Engineer: The target is a YolD-like protein from Oenococcus: MQNAIVNNQIINGKSFKKLLKNLKKIMPIEKKEQLDADTIIERLNLALSFDRPVKMQINCEAYSDRVMNFSGKLIQTNNGNLLIQSKNDLTKIHAAQIRHLKLIRE

The starting nanobody, numbered sequentially along its chain, is: EVQLVESGGGLVQPGRSLTLSCAASGFTVSSYIMGWYRQAPGKQRELVAAIGGGKTYYADSVKGRFTISRDNAKNSIYLQMNSLRPEDTALYYCARGGEEDLTEPDVWGQGTQVTVSS

Structure prediction before any mutation:
């Protein structure tokens, strides 16, 4: 949310924009079904084999039950670490954190 | 009208070979990632091999023994299975990778049974 409703209300009849901010603020990220380990390994290997971008959801250890979404290229380093490249960002992913992933066309 | 039809399954002894075929109709196989999946009794369906975009994938359990191929003129894919083992016993499915999620096939065949037993 770029603006808090209390701090930056749009008065010029932009009630729709205000409603959208409120909906985003109270709508948590949709949690996908937790994939089992074998399915996760299969999809990781498939993504790396076909060099396709992924959409991934991970379980965050902070604020239990919280999830985060990533979209980008999956990269495996020489040490076996997993990275996901989102635009100009690189994020290290631990395989144990993965809740869901899928390959997308591009 | 979109359809996948598998054939070539059967009962074979360990160490022998089989070739599975999958004929596609209603779409062009070269435009998709195509895969062979298998499901043994009591187990989840697993991806065995996939082909698309000039690239292939093989599960570790079959690497070096199985070969996936594509014949664009016949609009078909194949799975050559060599050095078969009892643990390869399963119902084998041909599948087309989905348009928006390549890991969720959107077309499945009926399956062909492969049984490897002495």

Analyst: All structures and binding effects here are computed predictions, untested by experiment.

Engineer: In the binder, CDR1's Ser31 makes a backbone hydrogen bond to target Arg105. In CDR3, Glu100 grazes target Lys102 through Ile104, and Asp101 rests against that lysine. True or false: Ser31Glu+Glu100Asp+Asp101Trp would boost affinity.

Analyst: False; predicted affinity goes down. No reliable binding arrangement emerges, so the contacts cannot say which swap is responsible.

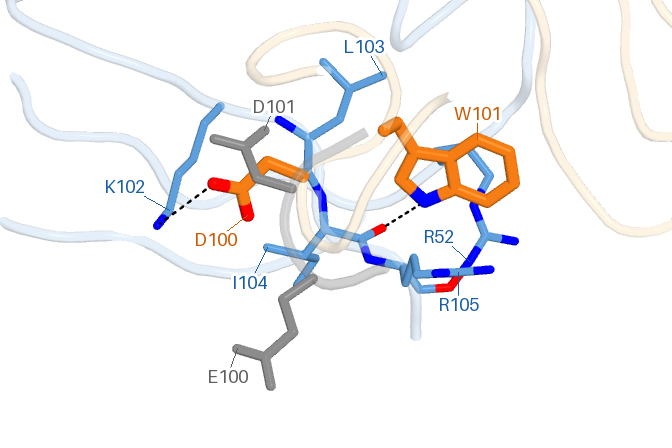
Asp101Trp and Glu100Asp near target Lys102 and Arg105, with the old binder overlaid on the new pose, old side chains gray, new ones orange and target residues blue. The close-ups each come from a single predicted structure, whose polar contacts are dashed; the text goes by what most predictions agree on, which may be fewer bonds.

Engineer: CDR2's Lys55 and Tyr57 touch target Phe50, the tyrosine also covering Asn45, Leu46 and Ser49. CDR3's Leu102 lies against target Arg52 and Leu103 through Arg105. Does Lys55Arg+Tyr57Met+Leu102Gln lose or gain affinity?

Analyst: It loses a great deal in the prediction, and its placement becomes uncertain. Removing a broad aromatic contact with the target helix may contribute.

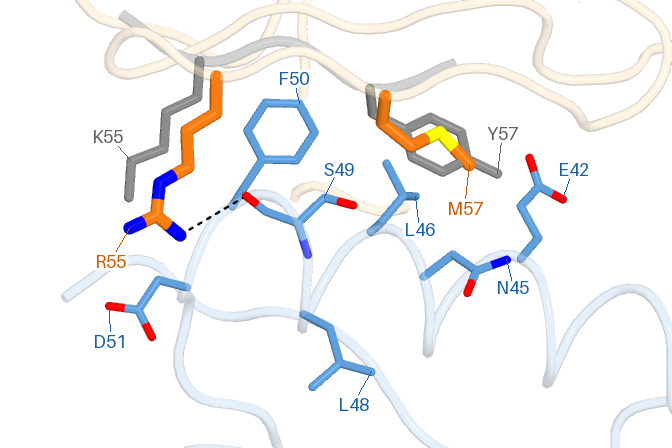
Tyr57Met and Lys55Arg with target Asn45, Leu46, Ser49 and Phe50.

Engineer: Binder Ile33 contacts target Phe50, while binder Thr56 and Glu100 only skim the surface. Is Ile33Phe+Thr56Ala+Glu100Lys neutral for binding?

Analyst: Yes, about neutral as modeled, so it is not kept. Phe33 reaches target Phe50 and Arg52, while binder Leu102 loses that arginine. Ala56 and Lys100 remain peripheral, which may explain why a charge reversal is tolerated.

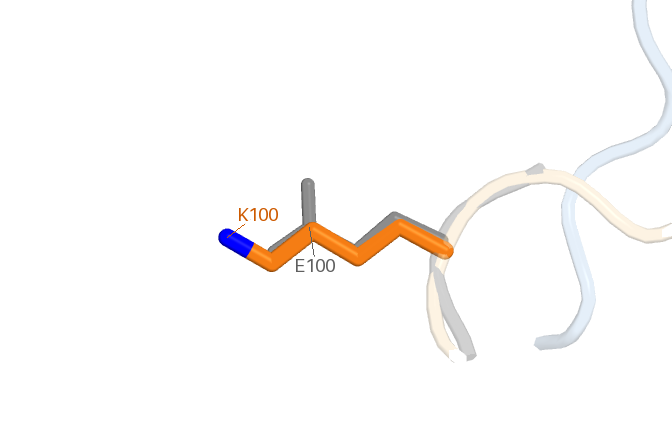
Glu100Lys, with no target residue near enough to draw.

Engineer: CDR3's Glu99 forms a salt bridge with target Arg105. Does Glu99Gln damage the interface?

Analyst: No, predicted binding holds. The uncharged glutamine makes a backbone hydrogen bond to that arginine instead, suggesting the salt bridge is dispensable. The start remains the running best.

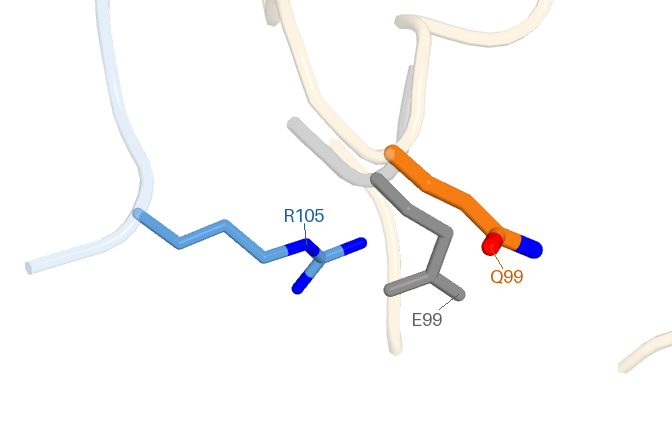
Glu99Gln beside target Arg105.

Engineer: CDR3's Thr103 sits against target Arg43 and Leu103. Could Thr103Tyr cost the binder some of its grip?

Analyst: Yes, the modeled grip loosens sharply, leaving no dependable pose. The space between the target's helix and strand is probably too tight for an aromatic ring.

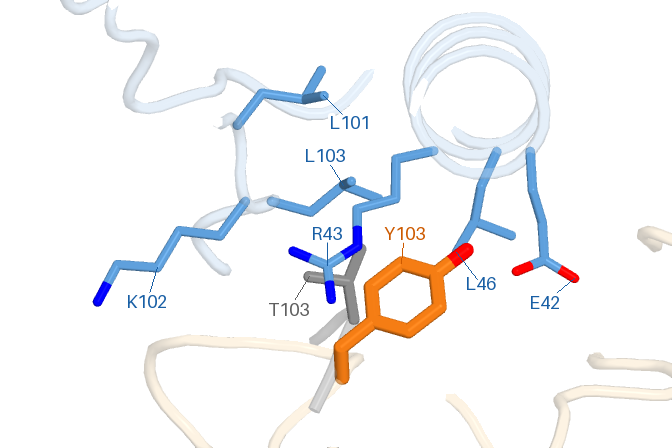
Thr103Tyr among target Arg43, Leu46 and Leu103.

Engineer: Binder Tyr32 brushes target Arg105. In CDR2, Ala50 rests on target Phe50 and Ile51 just reaches it. True or false: Tyr32Gly+Ala50Pro+Ile51Thr would boost affinity.

Analyst: False; computed affinity falls steeply, and the complex is poorly defined. Glycine adds flexibility, proline removes a backbone hydrogen-bond donor and threonine adds polarity, so the binder's own shape may suffer.

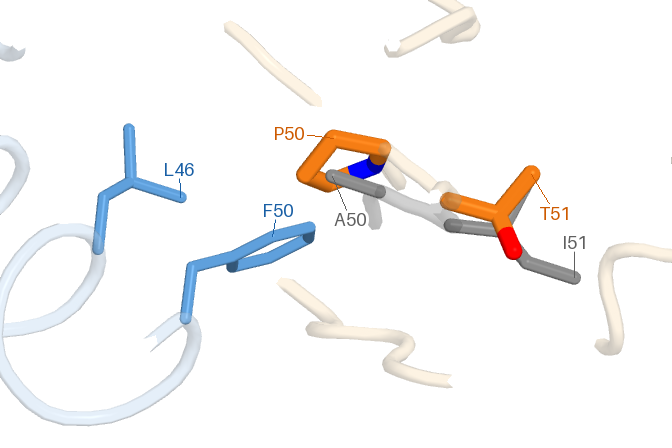
Ala50Pro and Ile51Thr near target Leu46 and Phe50.

Engineer: Besides its side-chain contacts, binder Leu102 shares a backbone-to-backbone hydrogen bond with target Leu103. Does Leu102Gln alone lose or gain affinity against the running best?

Analyst: Neither, by prediction, and it is not carried forward. Gln102 keeps the backbone bond and its contact with target Arg105 but sheds the other packing. Binder Leu47 also loses a backbone hydrogen bond to target Glu42. New polar contacts may compensate: binder Asp101 and Thr103 bond with target Arg43, and Asp101 with target Leu103's backbone. The earlier loss involving Gln102 therefore seems to depend on the accompanying CDR2 swaps.

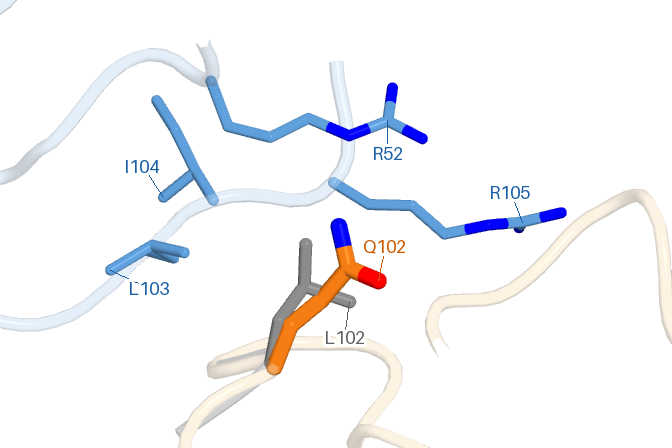
Leu102Gln with target Arg52, Leu103, Ile104 and Arg105.

Engineer: Binder Ser31 bonds to target Arg105, while binder Tyr57 covers the target helix and Leu102 meets the strand's end. Is Ser31Arg+Tyr57Phe+Leu102Gly a neutral change?

Analyst: No, it is predicted to be detrimental, with no trustworthy contacts to inspect. Repulsion from target Arg105, the missing tyrosine hydroxyl or a floppier CDR3 could each play a part.

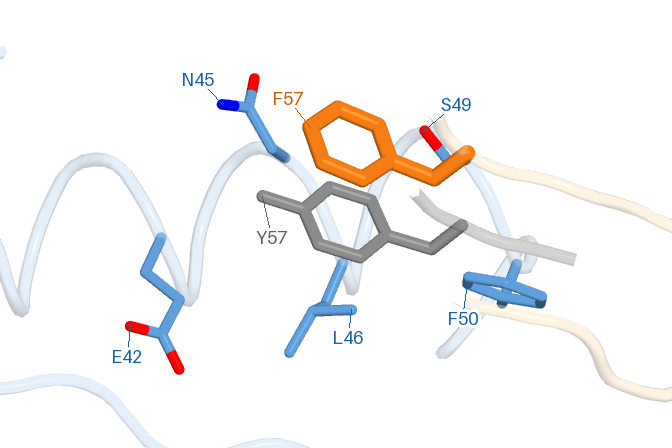
Tyr57Phe beside target Asn45, Leu46, Ser49 and Phe50.

Engineer: Binder Ile33 and Tyr57 both touch target Phe50, and binder Thr103 meets target Arg43 and Leu103. Does Ile33Trp+Tyr57Ser+Thr103Tyr damage the interface?

Analyst: Yes, binding is expected to suffer badly, and the docking is unresolved. Thr103Tyr does similar harm alone, so this trial says little about the other swaps.

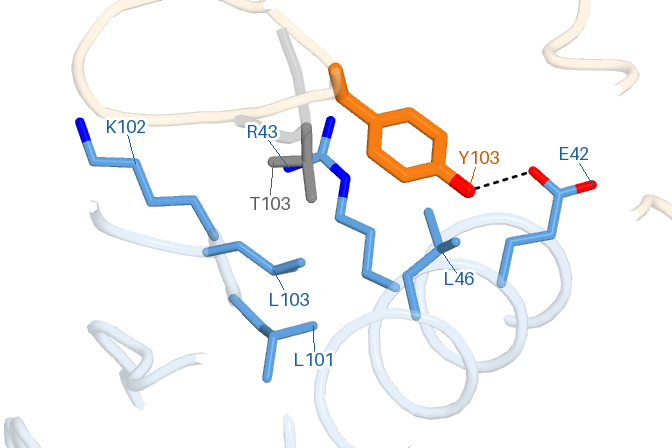
Thr103Tyr with target Glu42, Arg43, Leu46 and Leu103.

Engineer: Binder Ala50 and Tyr57 lean on target Phe50, and CDR3's Glu104 forms a salt bridge with target Arg43. Could Ala50Leu+Tyr57Glu+Glu104Met cost some grip?

Analyst: Yes, the predicted grip loosens greatly, with no clear placement. Putting a charge against a hydrophobic patch while removing a salt bridge is plausibly costly, though neither effect is isolated.

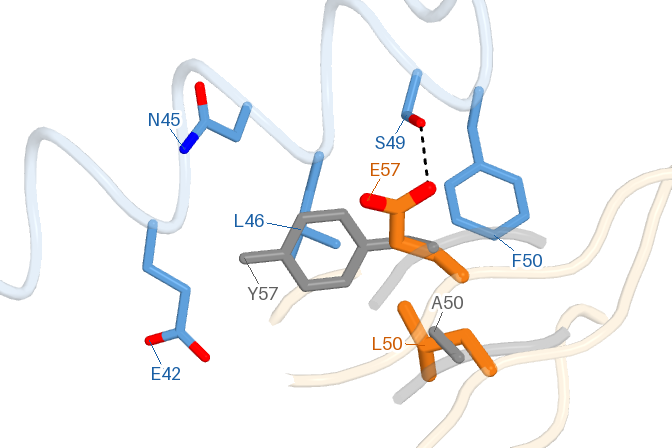
Tyr57Glu and Ala50Leu near target Asn45, Leu46 and Phe50.

Engineer: Binder Gly52 grazes target Phe50, binder Asp101 touches target Lys102, and binder Thr103 contacts target Arg43 and Leu103. True or false: Gly52Val+Asp101Tyr+Thr103Trp would boost affinity.

Analyst: False; modeled affinity drops. The interface is too uncertain to read, but tryptophan may crowd binder position 103 as tyrosine seems to.

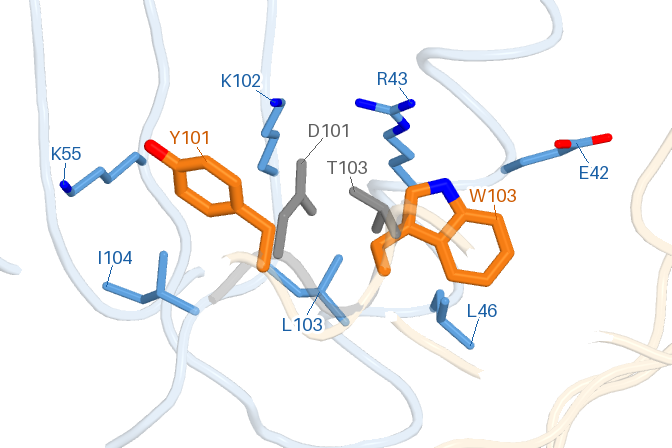
Thr103Trp and Asp101Tyr with target Arg43, Leu46, Lys102 and Leu103.

Engineer: Staying with binder Thr103, against target Arg43 and Leu103, does Thr103Val lose or gain affinity?

Analyst: It gains predicted affinity and becomes the running best. Val103 nestles against target Leu46 and Leu103. Binder Asp101 gains a salt bridge to target Arg43, while framework Leu47 loses its backbone hydrogen bond to target Glu42. Valine keeps threonine's branched shape but trades a hydroxyl for a methyl, which probably suits the neighboring leucines.

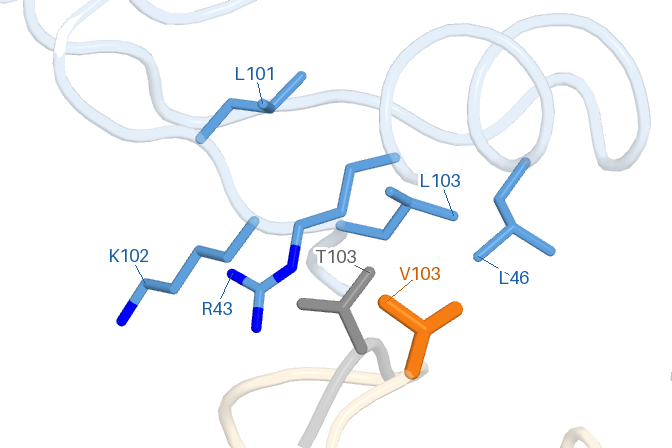
Thr103Val among target Arg43, Leu46 and Leu103.

Engineer: Binder Ile33 and Lys55 contact target Phe50, while CDR3's Gly98 has no lasting partner on the target. With Val103 in place, is Ile33Leu+Lys55Val+Gly98Tyr neutral?

Analyst: No, it is computed to be strongly detrimental, and the binder's position is doubtful. The swaps may disturb the fit around target Phe50 or reshape CDR3.

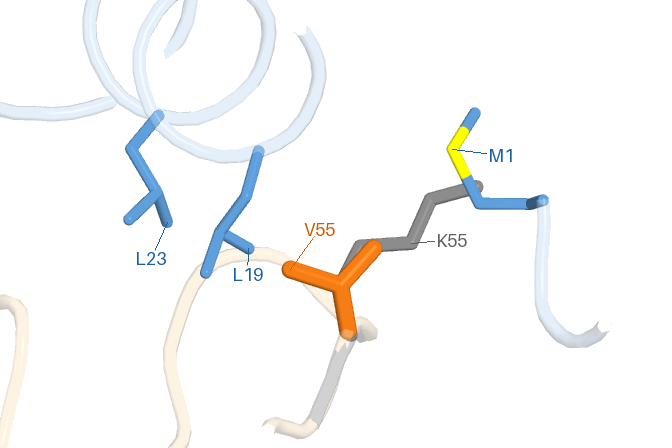
Lys55Val with target Met1, Leu19 and Leu23, the old binder overlaid on the new pose.

Engineer: Binder Leu102 still touches target Arg52 and Leu103 through Arg105. Does Leu102Arg damage the interface?

Analyst: Yes, predicted binding suffers severely, with no convincing arrangement. Since neutral glutamine is tolerated here in the starting design, polarity is a less likely cause than a long, positive side chain beside the target's arginines.

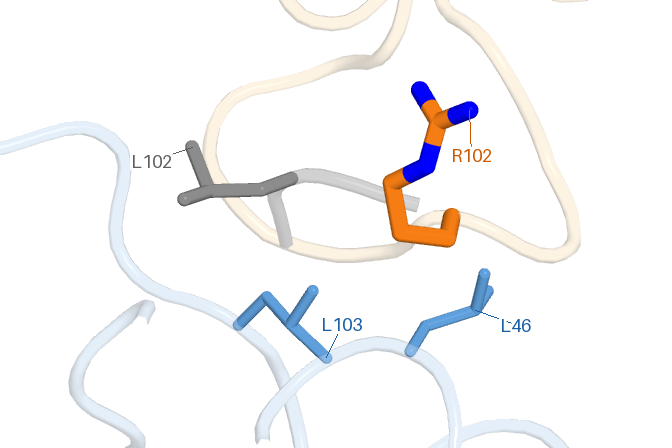
Leu102Arg with target Leu46 and Leu103, the old binder overlaid on the new pose.

Engineer: In CDR2, Ala50 rests on target Phe50, which binder Ile51 and Gly52 only brush. Could Ala50His+Ile51Leu+Gly52Met cost some grip?

Analyst: Yes, the computed grip loosens. His50 contacts target Leu46 and Phe50, Met52 contacts target Phe50 and Arg52, and binder Leu102 loses that arginine. These contacts don't explain the decline, though the added bulk may strain the fit.

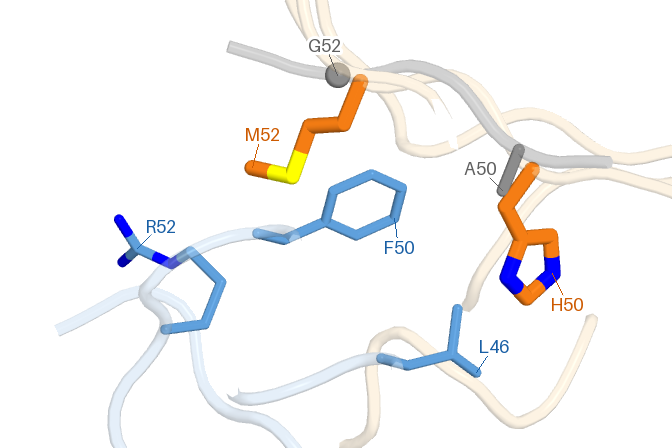
Ala50His and Gly52Met with target Leu46, Phe50 and Arg52.

Engineer: Binder Gly52 skims target Phe50, binder Gly98 has no stable contact, and binder Leu102 lies against target Arg52 and Leu103 through Arg105. True or false: Gly52Asp+Gly98Asn+Leu102Val would boost affinity.

Analyst: True, predicted affinity rises greatly, making this the running best. Asp52 presses against target Phe50 and forms a salt bridge with target Arg52. Val102 gives up that arginine but keeps its other packing and backbone bond. Asn98 makes no persistent contact, and binder Glu99 loses its bridge to target Arg105. The new charge pair is a plausible cause, but no variant isolates it.

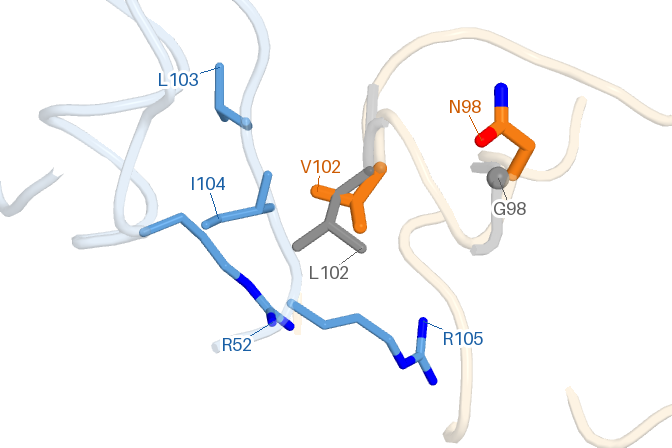
Leu102Val and Gly98Asn with target Arg52, Leu103, Ile104 and Arg105.

Engineer: Binder Lys55 touches target Phe50, binder Glu99 now only grazes target Arg105, and binder Val102 runs along target Leu103 through Arg105. Does Lys55Asp+Glu99Val+Val102Tyr lose or gain affinity?

Analyst: It loses heavily in the prediction, and no firm pose remains. Tyrosine might upset the backbone pairing, or Asp55 might repel the binder's own Asp52.

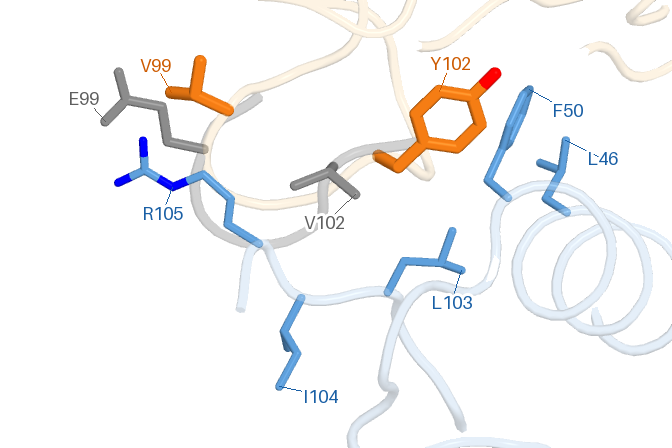
Val102Tyr and Glu99Val with target Phe50, Leu103, Ile104 and Arg105.

Engineer: Which design is best overall?

Analyst: The one carrying Gly52Asp+Gly98Asn+Leu102Val+Thr103Val, with a confidently modeled interface and far better predicted binding than the start: EVQLVESGGGLVQPGRSLTLSCAASGFTVSSYIMGWYRQAPGKQRELVAAIDGGKTYYADSVKGRFTISRDNAKNSIYLQMNSLRPEDTALYYCARGNEEDVVEPDVWGQGTQVTVSS

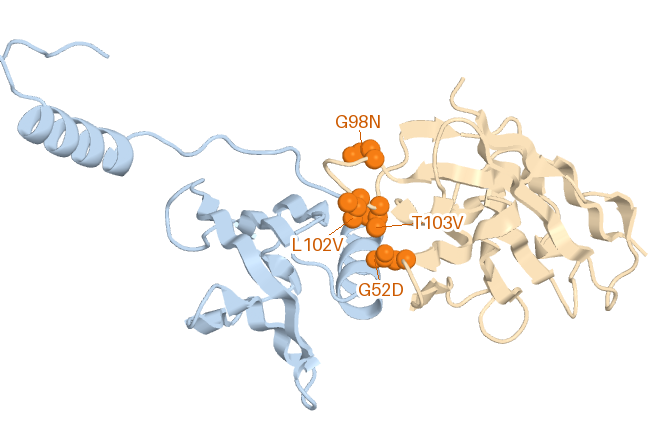
The whole final complex, with the target pale blue, the binder pale orange and side chains that differ from the start as orange spheres.

Engineer: What does this target want from a binder?

Analyst: The predictions favor close cover of its helix. Binder Ile33, Ala50, Asp52, Lys55 and Tyr57 surround target Phe50, while binder Leu47, Tyr57 and Val103 cover target Leu46. Keeping Tyr57 looks prudent, although every loss on replacing it involves other swaps.

They also favor acids facing target Arg43 and Arg52, with binder Asp101 and Glu104 serving the first and Asp52 the second. The charge at binder position 99 appears optional.

The clearest preference is a small, branched, hydrophobic side chain at binder position 103. Next door, leucine, glutamine and valine at 102 all preserve the backbone bond to target Leu103. The predictions argue against aromatic bulk at 103 and arginine at 102 and, less certainly, against replacing the small Ala50.